# Substitutions in a nanobody against the acetolactate synthase small subunit

The surface covered by this nanobody consisted of β-strands bordered by helices and loops, with aliphatic and aromatic side chains interspersed among polar and charged ones. It belonged to the small subunit of acetolactate synthase from Bacillales. All structures and binding outcomes described here were predicted by computation, and none was measured.

Target sequence: MTKRVVTALVQNQNGIFTRLMGMFHKHQYRIESLAVAVAYPELKDVSKMSVILEVEDDHKFLQLVKQVNKQVDVLFVTEVTDELFIERELALMKKFLV

Starting nanobody: EVQLVESGGGLVQAGGSLRLSCAASGFTFSKYLMGWYRQAPGKQRVVVASISNFDNKLYPDSVKGRFTISRDNAKNTVYLQMNSLKPEDTAVYYCAKEDLGIPGVYHHWGQGTQVTVSS

A model of the two together, with the target as the first chain:
Amino acid sequence: MTKRVVTALVQNQNGIFTRLMGMFHKHQYRIESLAVAVAYPELKDVSKMSVILEVEDDHKFLQLVKQVNKQVDVLFVTEVTDELFIERELALMKKFLV
Amino acid sequence: EVQLVESGGGLVQAGGSLRLSCAASGFTFSKYLMGWYRQAPGKQRVVVASISNFDNKLYPDSVKGRFTISRDNAKNTVYLQMNSLKPEDTAVYYCAKEDLGIPGVYHHWGQGTQVTVSS
Repeated sequence: MTKRVVTALVQNQNGIFTRLMGMFHKHQYRIESLAVAVAYPELKDVSKMSVILEVEDDHKFLQLVKQVNKQVDVLFVTEVTDELFIERELALMKKFLV
Repeated sequence: EVQLVESGGGLVQAGGSLRLSCAASGFTFSKYLMGWYRQAPGKQRVVVASISNFDNKLYPDSVKGRFTISRDNAKNTVYLQMNSLKPEDTAVYYCAKEDLGIPGVYHHWGQGTQVTVSS
């Protein structure tokens, strides 16, 4: 089991968060944490979503990333597999969520 | 080392056009979200265009329809076409590499190029 981070920039419309969570449920991924914030102060309708998942199969995970990218309201999606970078991301999220 | 070099700024009359270029090196250009930001005197640096590695483009309402971001992965270059320029577009324009999808936290910036739009 390894941690993977999916970070997406989304237009906050058409139930995008519900649709993405349903997609994660369909693929039976366990969500360890989720953070959502305004991505740019000047663009209130654009949100950054960061999801930490526990995964066993990198091939299935990469397919999930491709499926997220195809959603109408998803502007950008990336994934991070480097464990040191994931821990740095978690530390930064905690610093900004207080 | 990440390097971003902006060019193409200058003085232009209102209603005119400019095309900015940003030459990038020191990273795998095709994998990263790239952006253009601007900073007017006494104001914060704000995004004016963003382009993903999947060619998704984002613009704030203030420039939508007037500015176009594009990229050429073969040349490691990102562009900003600015049309119908207004005096309020006067600013230093910066090219940015957005690190790993965390806008505003991890950026690499160029030195900027001045755009001045006269009445």

Residues are numbered sequentially along each chain, not by an antibody scheme, and every substitution was in the binder. Each mutant was made from and compared with the current lead, the best design up to that point. The starting nanobody could not be placed reliably on the target, so its contacts were unknown.

## V105M/Y106L

Two neighbors in CDR3, the third binding loop, were changed together, valine to methionine and tyrosine to leucine. With V105M/Y106L introduced, predicted affinity held steady, and the pair was not kept. Binder M105 found no consistent partner and L106 only grazed target R88, suggesting that neither added much interface.

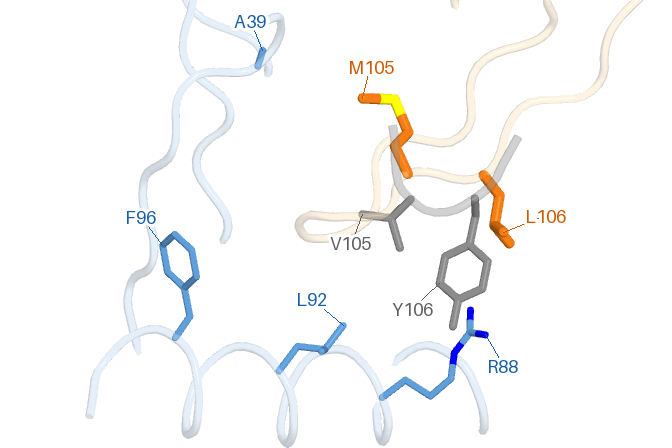
V105M/Y106L is shown with target A39, R88, L92 and F96, with old side chains gray, new ones orange and target residues blue. Here and below, any dashes link polar atoms that lie close in one sampled model; the description keeps to bonds found in a majority of the models.

## L33E

In CDR1, the hydrophobic L33 became a negatively charged glutamate. As a result of L33E, predicted affinity was lost relative to the current lead. The mutant had no reliable placement, but a charge may have been unsuitable at a position needing a nonpolar group.

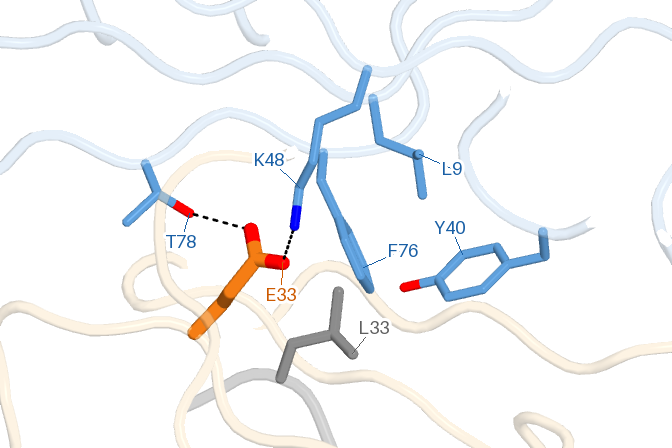
L33E is shown with target L9, Y40, K48, F76 and T78.

## L33V

Valine kept the same position hydrophobic while shortening it. The outcome of L33V was a predicted loss of binding. The complex remained uncertain, although the result implied that hydrophobicity alone was insufficient and that reach or shape also mattered.

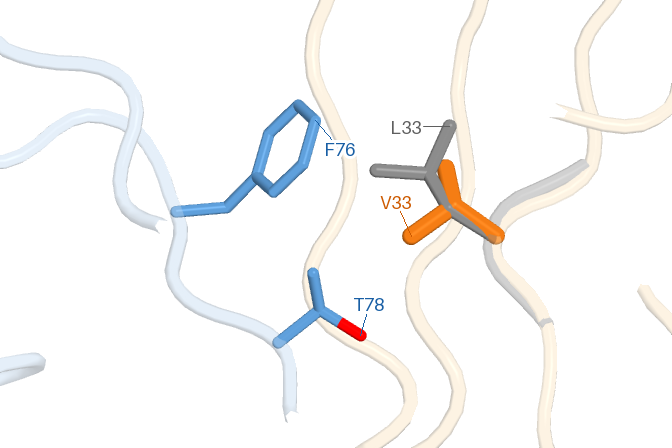
L33V is shown with target F76 and T78, with the old binder superimposed on the new pose.

## N56L

In CDR2, the amide of N56 gave way to a similarly sized hydrocarbon. Swapped into the current lead, N56L impaired modelled binding. No dependable contacts were available to explain this, though leucine cannot form the side-chain hydrogen bonds that asparagine can.

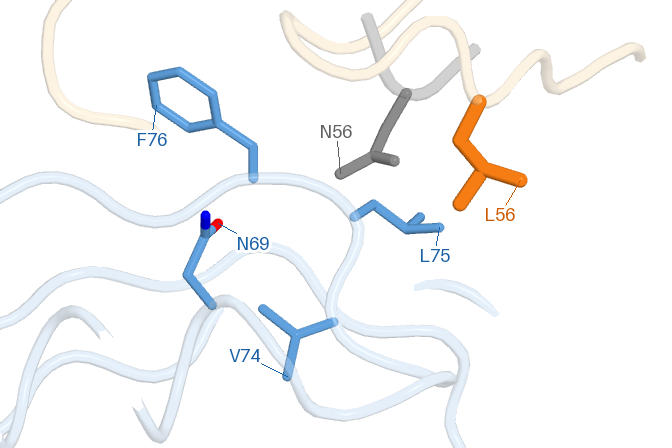
N56L is shown with target N69, V74, L75 and F76.

## L100V

L100 in CDR3 was shortened to valine. Binding was computed for L100V, which neither helped nor hurt, and leucine stayed. With neither design reliably positioned, the comparison said little about this residue's role.

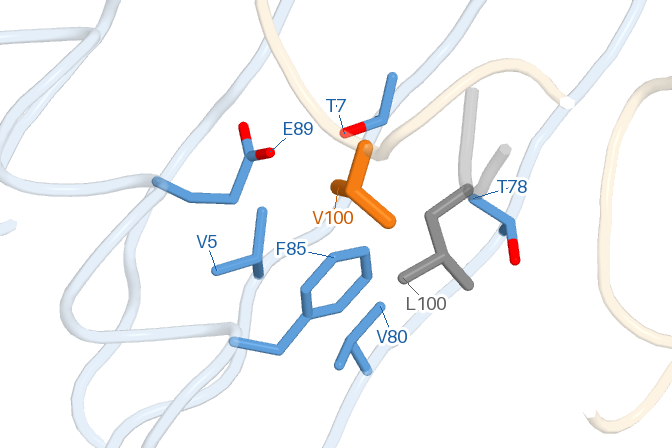
L100V is shown with target V5, T7, T78, V80, F85 and E89.

## L33F

Binder L33 was enlarged to an aromatic phenylalanine. With L33F introduced, predicted affinity fell, again without a trustworthy complex. Charged, smaller and larger replacements had all fared worse, which suggested a preference for leucine's particular size and shape.

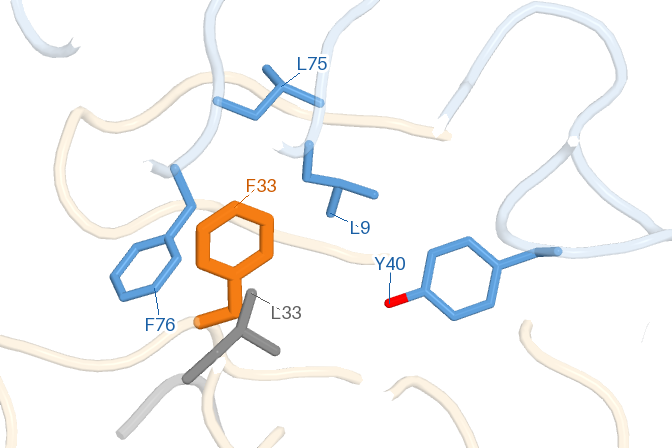
L33F is shown with target L9, Y40, L75 and F76.

## F54K

F54 in CDR2, whose contacts were unknown, became lysine. As a result of F54K, a great deal of predicted affinity was gained, and the mutant became the current lead.

The nanobody now took up a well-defined position. Its K54 lay against target N69, hydrogen-bonded to that residue, and also bonded to the backbone of target N69 and V74. A flexible side chain with a polar tip probably suited these polar groups better than a phenyl ring did.

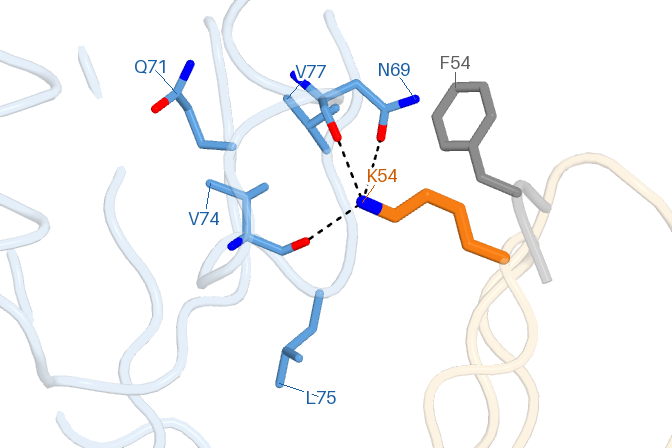
F54K is shown with target N69, Q71, V74, L75 and V77.

## S50W

Binder S50 in CDR2, which hydrogen-bonded to target Y40, was replaced by tryptophan. The outcome of S50W was a loss of predicted binding, so serine was retained.

The tryptophan still bonded to target Y40 and pressed against target L9, Y40, L43 and L75, but the nanobody shifted. Although new contacts formed elsewhere, binder L33 left target L9, and binder S52 lost both target F76 and its hydrogen bond to the target L75 backbone. The bulky ring apparently displaced more useful interactions than it supplied.

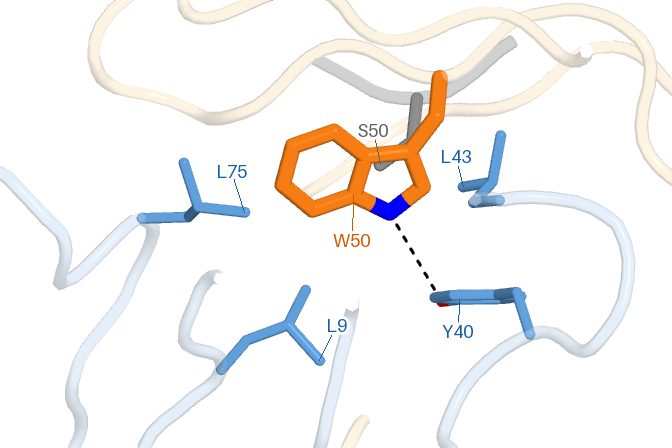
S50W is shown with target L9, Y40, L43 and L75.

## G101I

G101 in CDR3, which only brushed target K48, became isoleucine. Swapped into the current lead, G101I did not appreciably alter predicted binding and was set aside. The new side chain reached target F85, but the cost of fitting a β-branched residue into the loop may have offset that contact.

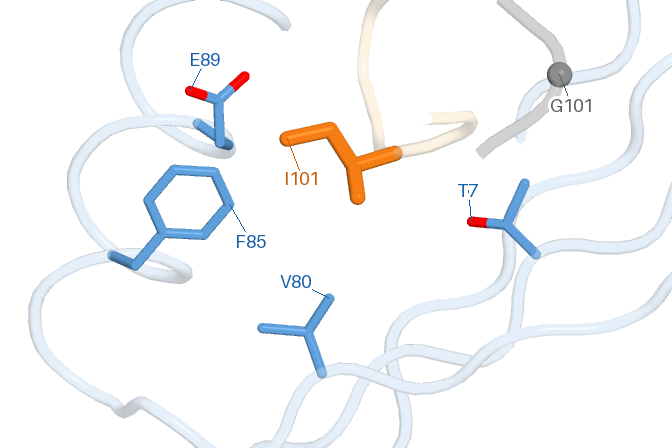
G101I is shown with target T7, V80, F85 and E89, with the old binder superimposed on the new pose.

## I102Q

I102 in CDR3, which rested against target E89, was changed to the polar glutamine. Binding was modelled for I102Q, which neither helped nor hurt, and isoleucine stayed. The glutamine lay against target F85, while the backbone of binder L100 gained a hydrogen bond to target K48. The loop seemed to have traded interactions of similar value.

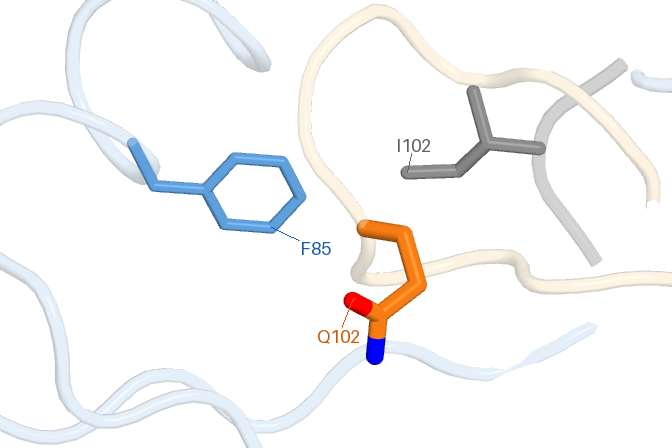
I102Q is shown with target F85, with the old binder superimposed on the new pose.

## P103S

P103 in CDR3, which had no persistent contact with the target, became serine. With P103S introduced, predicted affinity rose, and the substitution joined F54K in the current lead.

The serine only skimmed target K48, E89 and M93. However, the backbone of binder I102 now hydrogen-bonded to target K48, and binder V105 settled against the same lysine. Proline restricts backbone geometry, so removing it probably let its neighbors fit better.

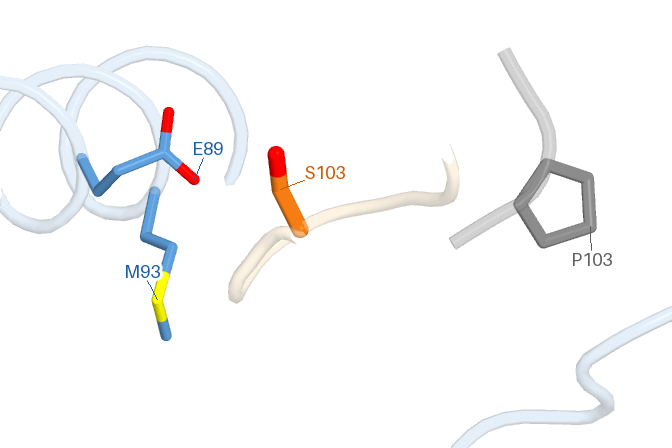
P103S is shown with target E89 and M93, with the old binder superimposed on the new pose.

## Y32S/G101L

Y32 in CDR1, which lightly touched target F76, became serine, while binder G101, whose backbone now hydrogen-bonded to target K48, became leucine. As a result of Y32S/G101L, predicted affinity was gained, and both substitutions entered the current lead.

Binder S32 remained marginal, whereas L101 kept the backbone bond and lay against target F85 and E89. Binder I102 also reached target S50, although binder K54 lost a hydrogen bond to target N69. Added burial around CDR3 was a plausible cause, but neither substitution was tested alone. The neutral G101I mutant could not settle the matter, since it had a different side chain and still carried binder P103.

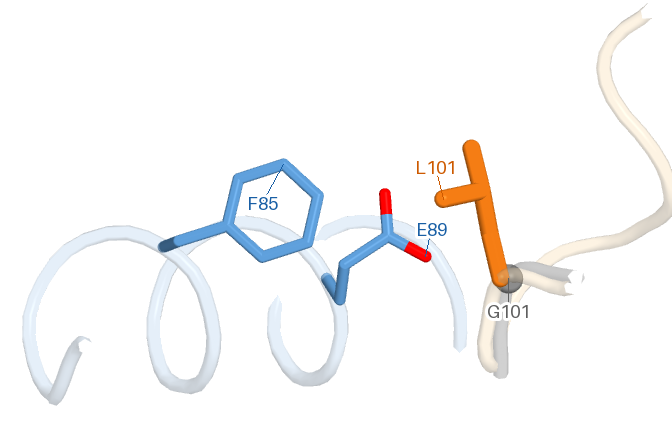
G101L is shown with target F85 and E89.

## N53L

N53 in CDR2, which sat against target F76, was replaced by leucine. The outcome of N53L was a large loss of predicted binding, and asparagine was kept.

Leucine still met target F76, but other contacts disappeared: binder K54 no longer lay against target N69, binder N56 lost its hydrogen bond to the target L75 backbone, and binder V105 left target K48. Asparagine may have supported the loop shape that positioned its neighbors, a role that a hydrophobic match to the ring could not replace.

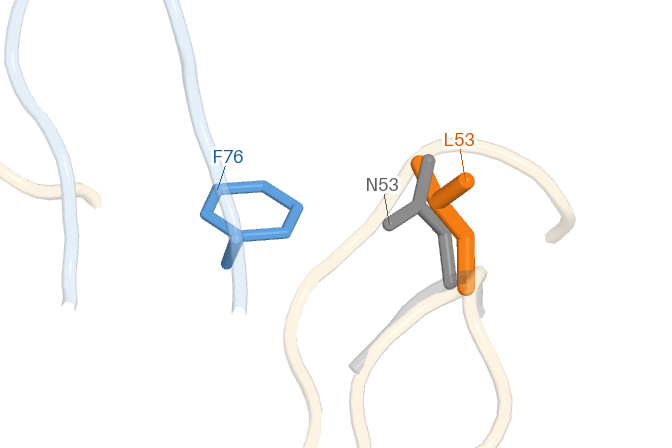
N53L is shown with target F76.

## G104A

G104 in CDR3, in glancing contact with target K48, became alanine. Swapped into the current lead, G104A left predicted binding essentially unaltered and was not adopted. Alanine touched the lysine just as lightly, and binder K54 regained a hydrogen bond to target N69. There appeared to be room for a methyl group but little use for it.

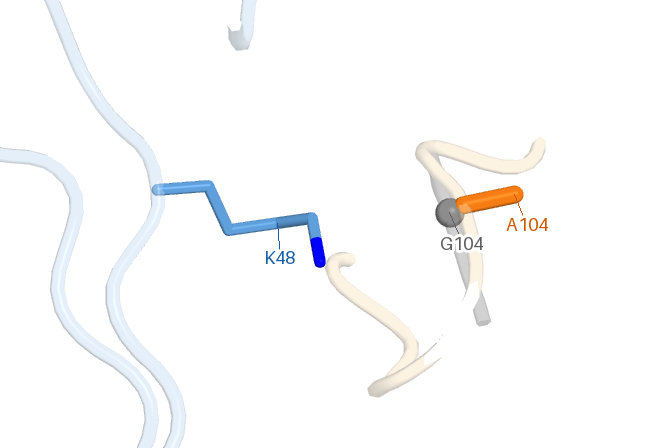
G104A is shown with target K48.

## S103R

Binder S103, which by now hydrogen-bonded to target E89 through both backbone and side chain, became arginine. Binding was computed for S103R, which neither helped nor hurt, so serine remained.

Arginine kept the backbone bond, formed a salt bridge with target E89 and stretched along target L92 and M93, while binder V105 lost contact with target K48. That loss, together with the cost of ordering and desolvating a long charged side chain, may have cancelled the gains.

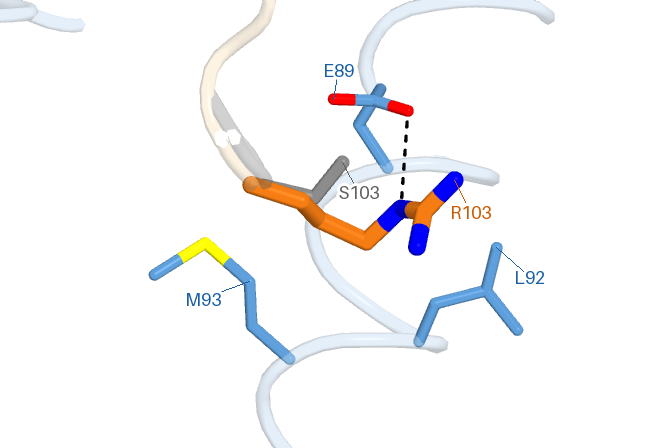
S103R is shown with target E89, L92 and M93.

## G104Q/V105W

Binder G104, which grazed target K48, became glutamine, and binder V105, which leaned on that lysine, became tryptophan. With G104Q/V105W introduced, predicted affinity fell, and the pair was dropped.

The glutamine backbone hydrogen-bonded to target K48, and the tryptophan spread across target L9, A39, Y40 and K48. Among other rearrangements, binder E98 lost its hydrogen bond and close contact with target Y40, and binder I102 moved from target S50 to target I86. The added bulk probably disrupted existing interactions, although the two substitutions could not be judged separately.

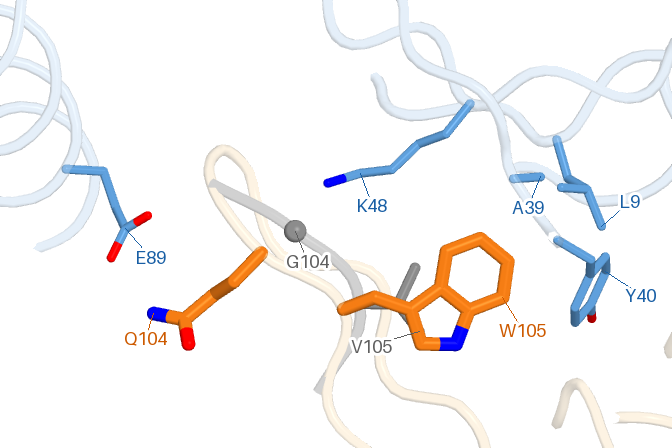
G104Q/V105W is shown with target L9, A39, Y40, K48 and E89.

## S52L

S52 in CDR2, which hydrogen-bonded to the target L75 backbone and touched target F76, became leucine. As a result of S52L, predicted affinity was lost relative to the current lead, which kept serine.

Leucine contacted target L9, L75 and F76 but could not supply the hydrogen bond. Despite gains elsewhere, binder L33 separated from target L9, and binder K54 from target N69. A small hydroxyl group apparently allowed a fit that the larger hydrocarbon obstructed.

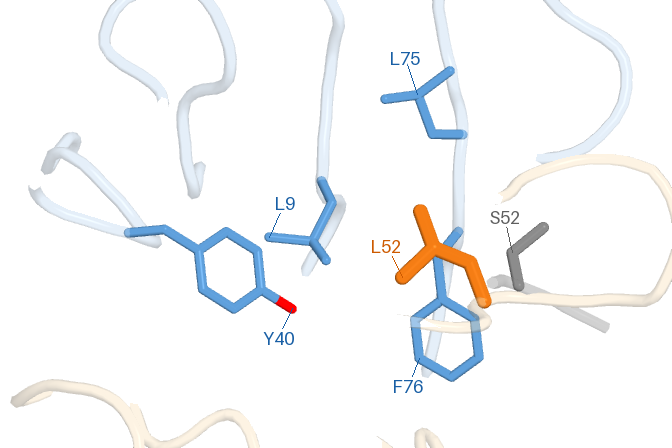
S52L is shown with target L9, Y40, L75 and F76.

## K54E

Binder K54, which lay against target N69 and bonded to the backbone of target N69 and V74, was reversed in charge. The outcome of K54E was no real change in predicted binding, and lysine stayed.

Glutamate gave up the backbone bonds but formed its own hydrogen bond to target N69. The earlier benefit of F54K therefore probably reflected the replacement of an aromatic ring with a flexible polar group, more than any need for positive charge.

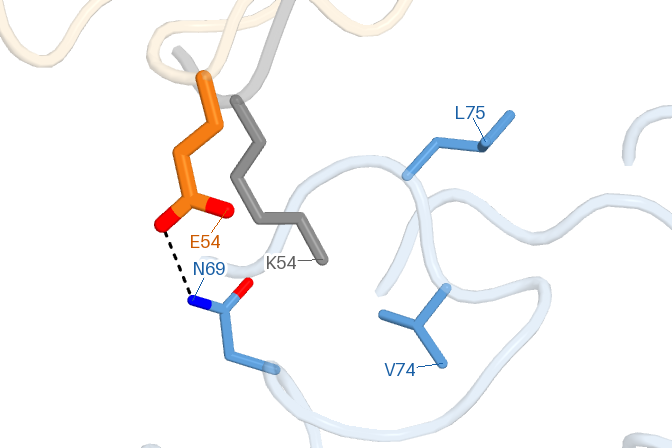
K54E is shown with target N69, V74 and L75.

## Y32S/F54K/G101L/P103S

The best design overall carried Y32S/F54K/G101L/P103S. It was predicted to bind far better than the starting nanobody, and its interface was modelled with confidence.

Final sequence: EVQLVESGGGLVQAGGSLRLSCAASGFTFSKSLMGWYRQAPGKQRVVVASISNKDNKLYPDSVKGRFTISRDNAKNTVYLQMNSLKPEDTAVYYCAKEDLLISGVYHHWGQGTQVTVSS

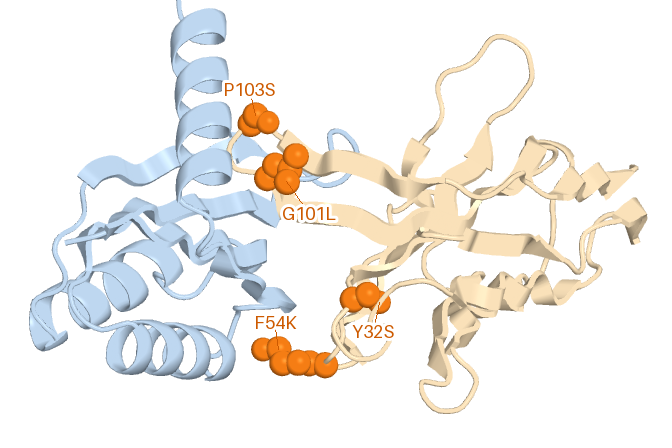
The whole final complex is shown with the target pale blue, the binder pale orange and the side chains that differ from the start as orange spheres.

In this complex, CDR2 ran along target N69, V74, L75 and F76, with binder S52, K54 and N56 bonding to the target backbone. Binder L33 covered target L9 and F76, binder L58 met target L43, V46 and L75, and binder S50 and E98 hydrogen-bonded to target Y40. In CDR3, L100, L101 and I102 together covered target V5, T7, S50, I52 and F85, while the loop's backbone bonded to target K48 and E89.

The predictions thus favored a binder with polar contacts from CDR2: small serines at 50 and 52, asparagines at 53 and 56, and a flexible polar residue of either charge at 54. They favored leucine at 33 and a CDR3 with aliphatic residues at 100 to 102, although glutamine was tolerated at 102 and leucine at 101 was tested only alongside serine at 32. Serine or arginine suited 103, and a small residue sufficed at 104. They disfavored phenylalanine at 54, proline at 103, leucine at 52, 56 and especially 53, and added bulk at 50 or at 104 and 105 together, where new contacts came at the expense of existing ones.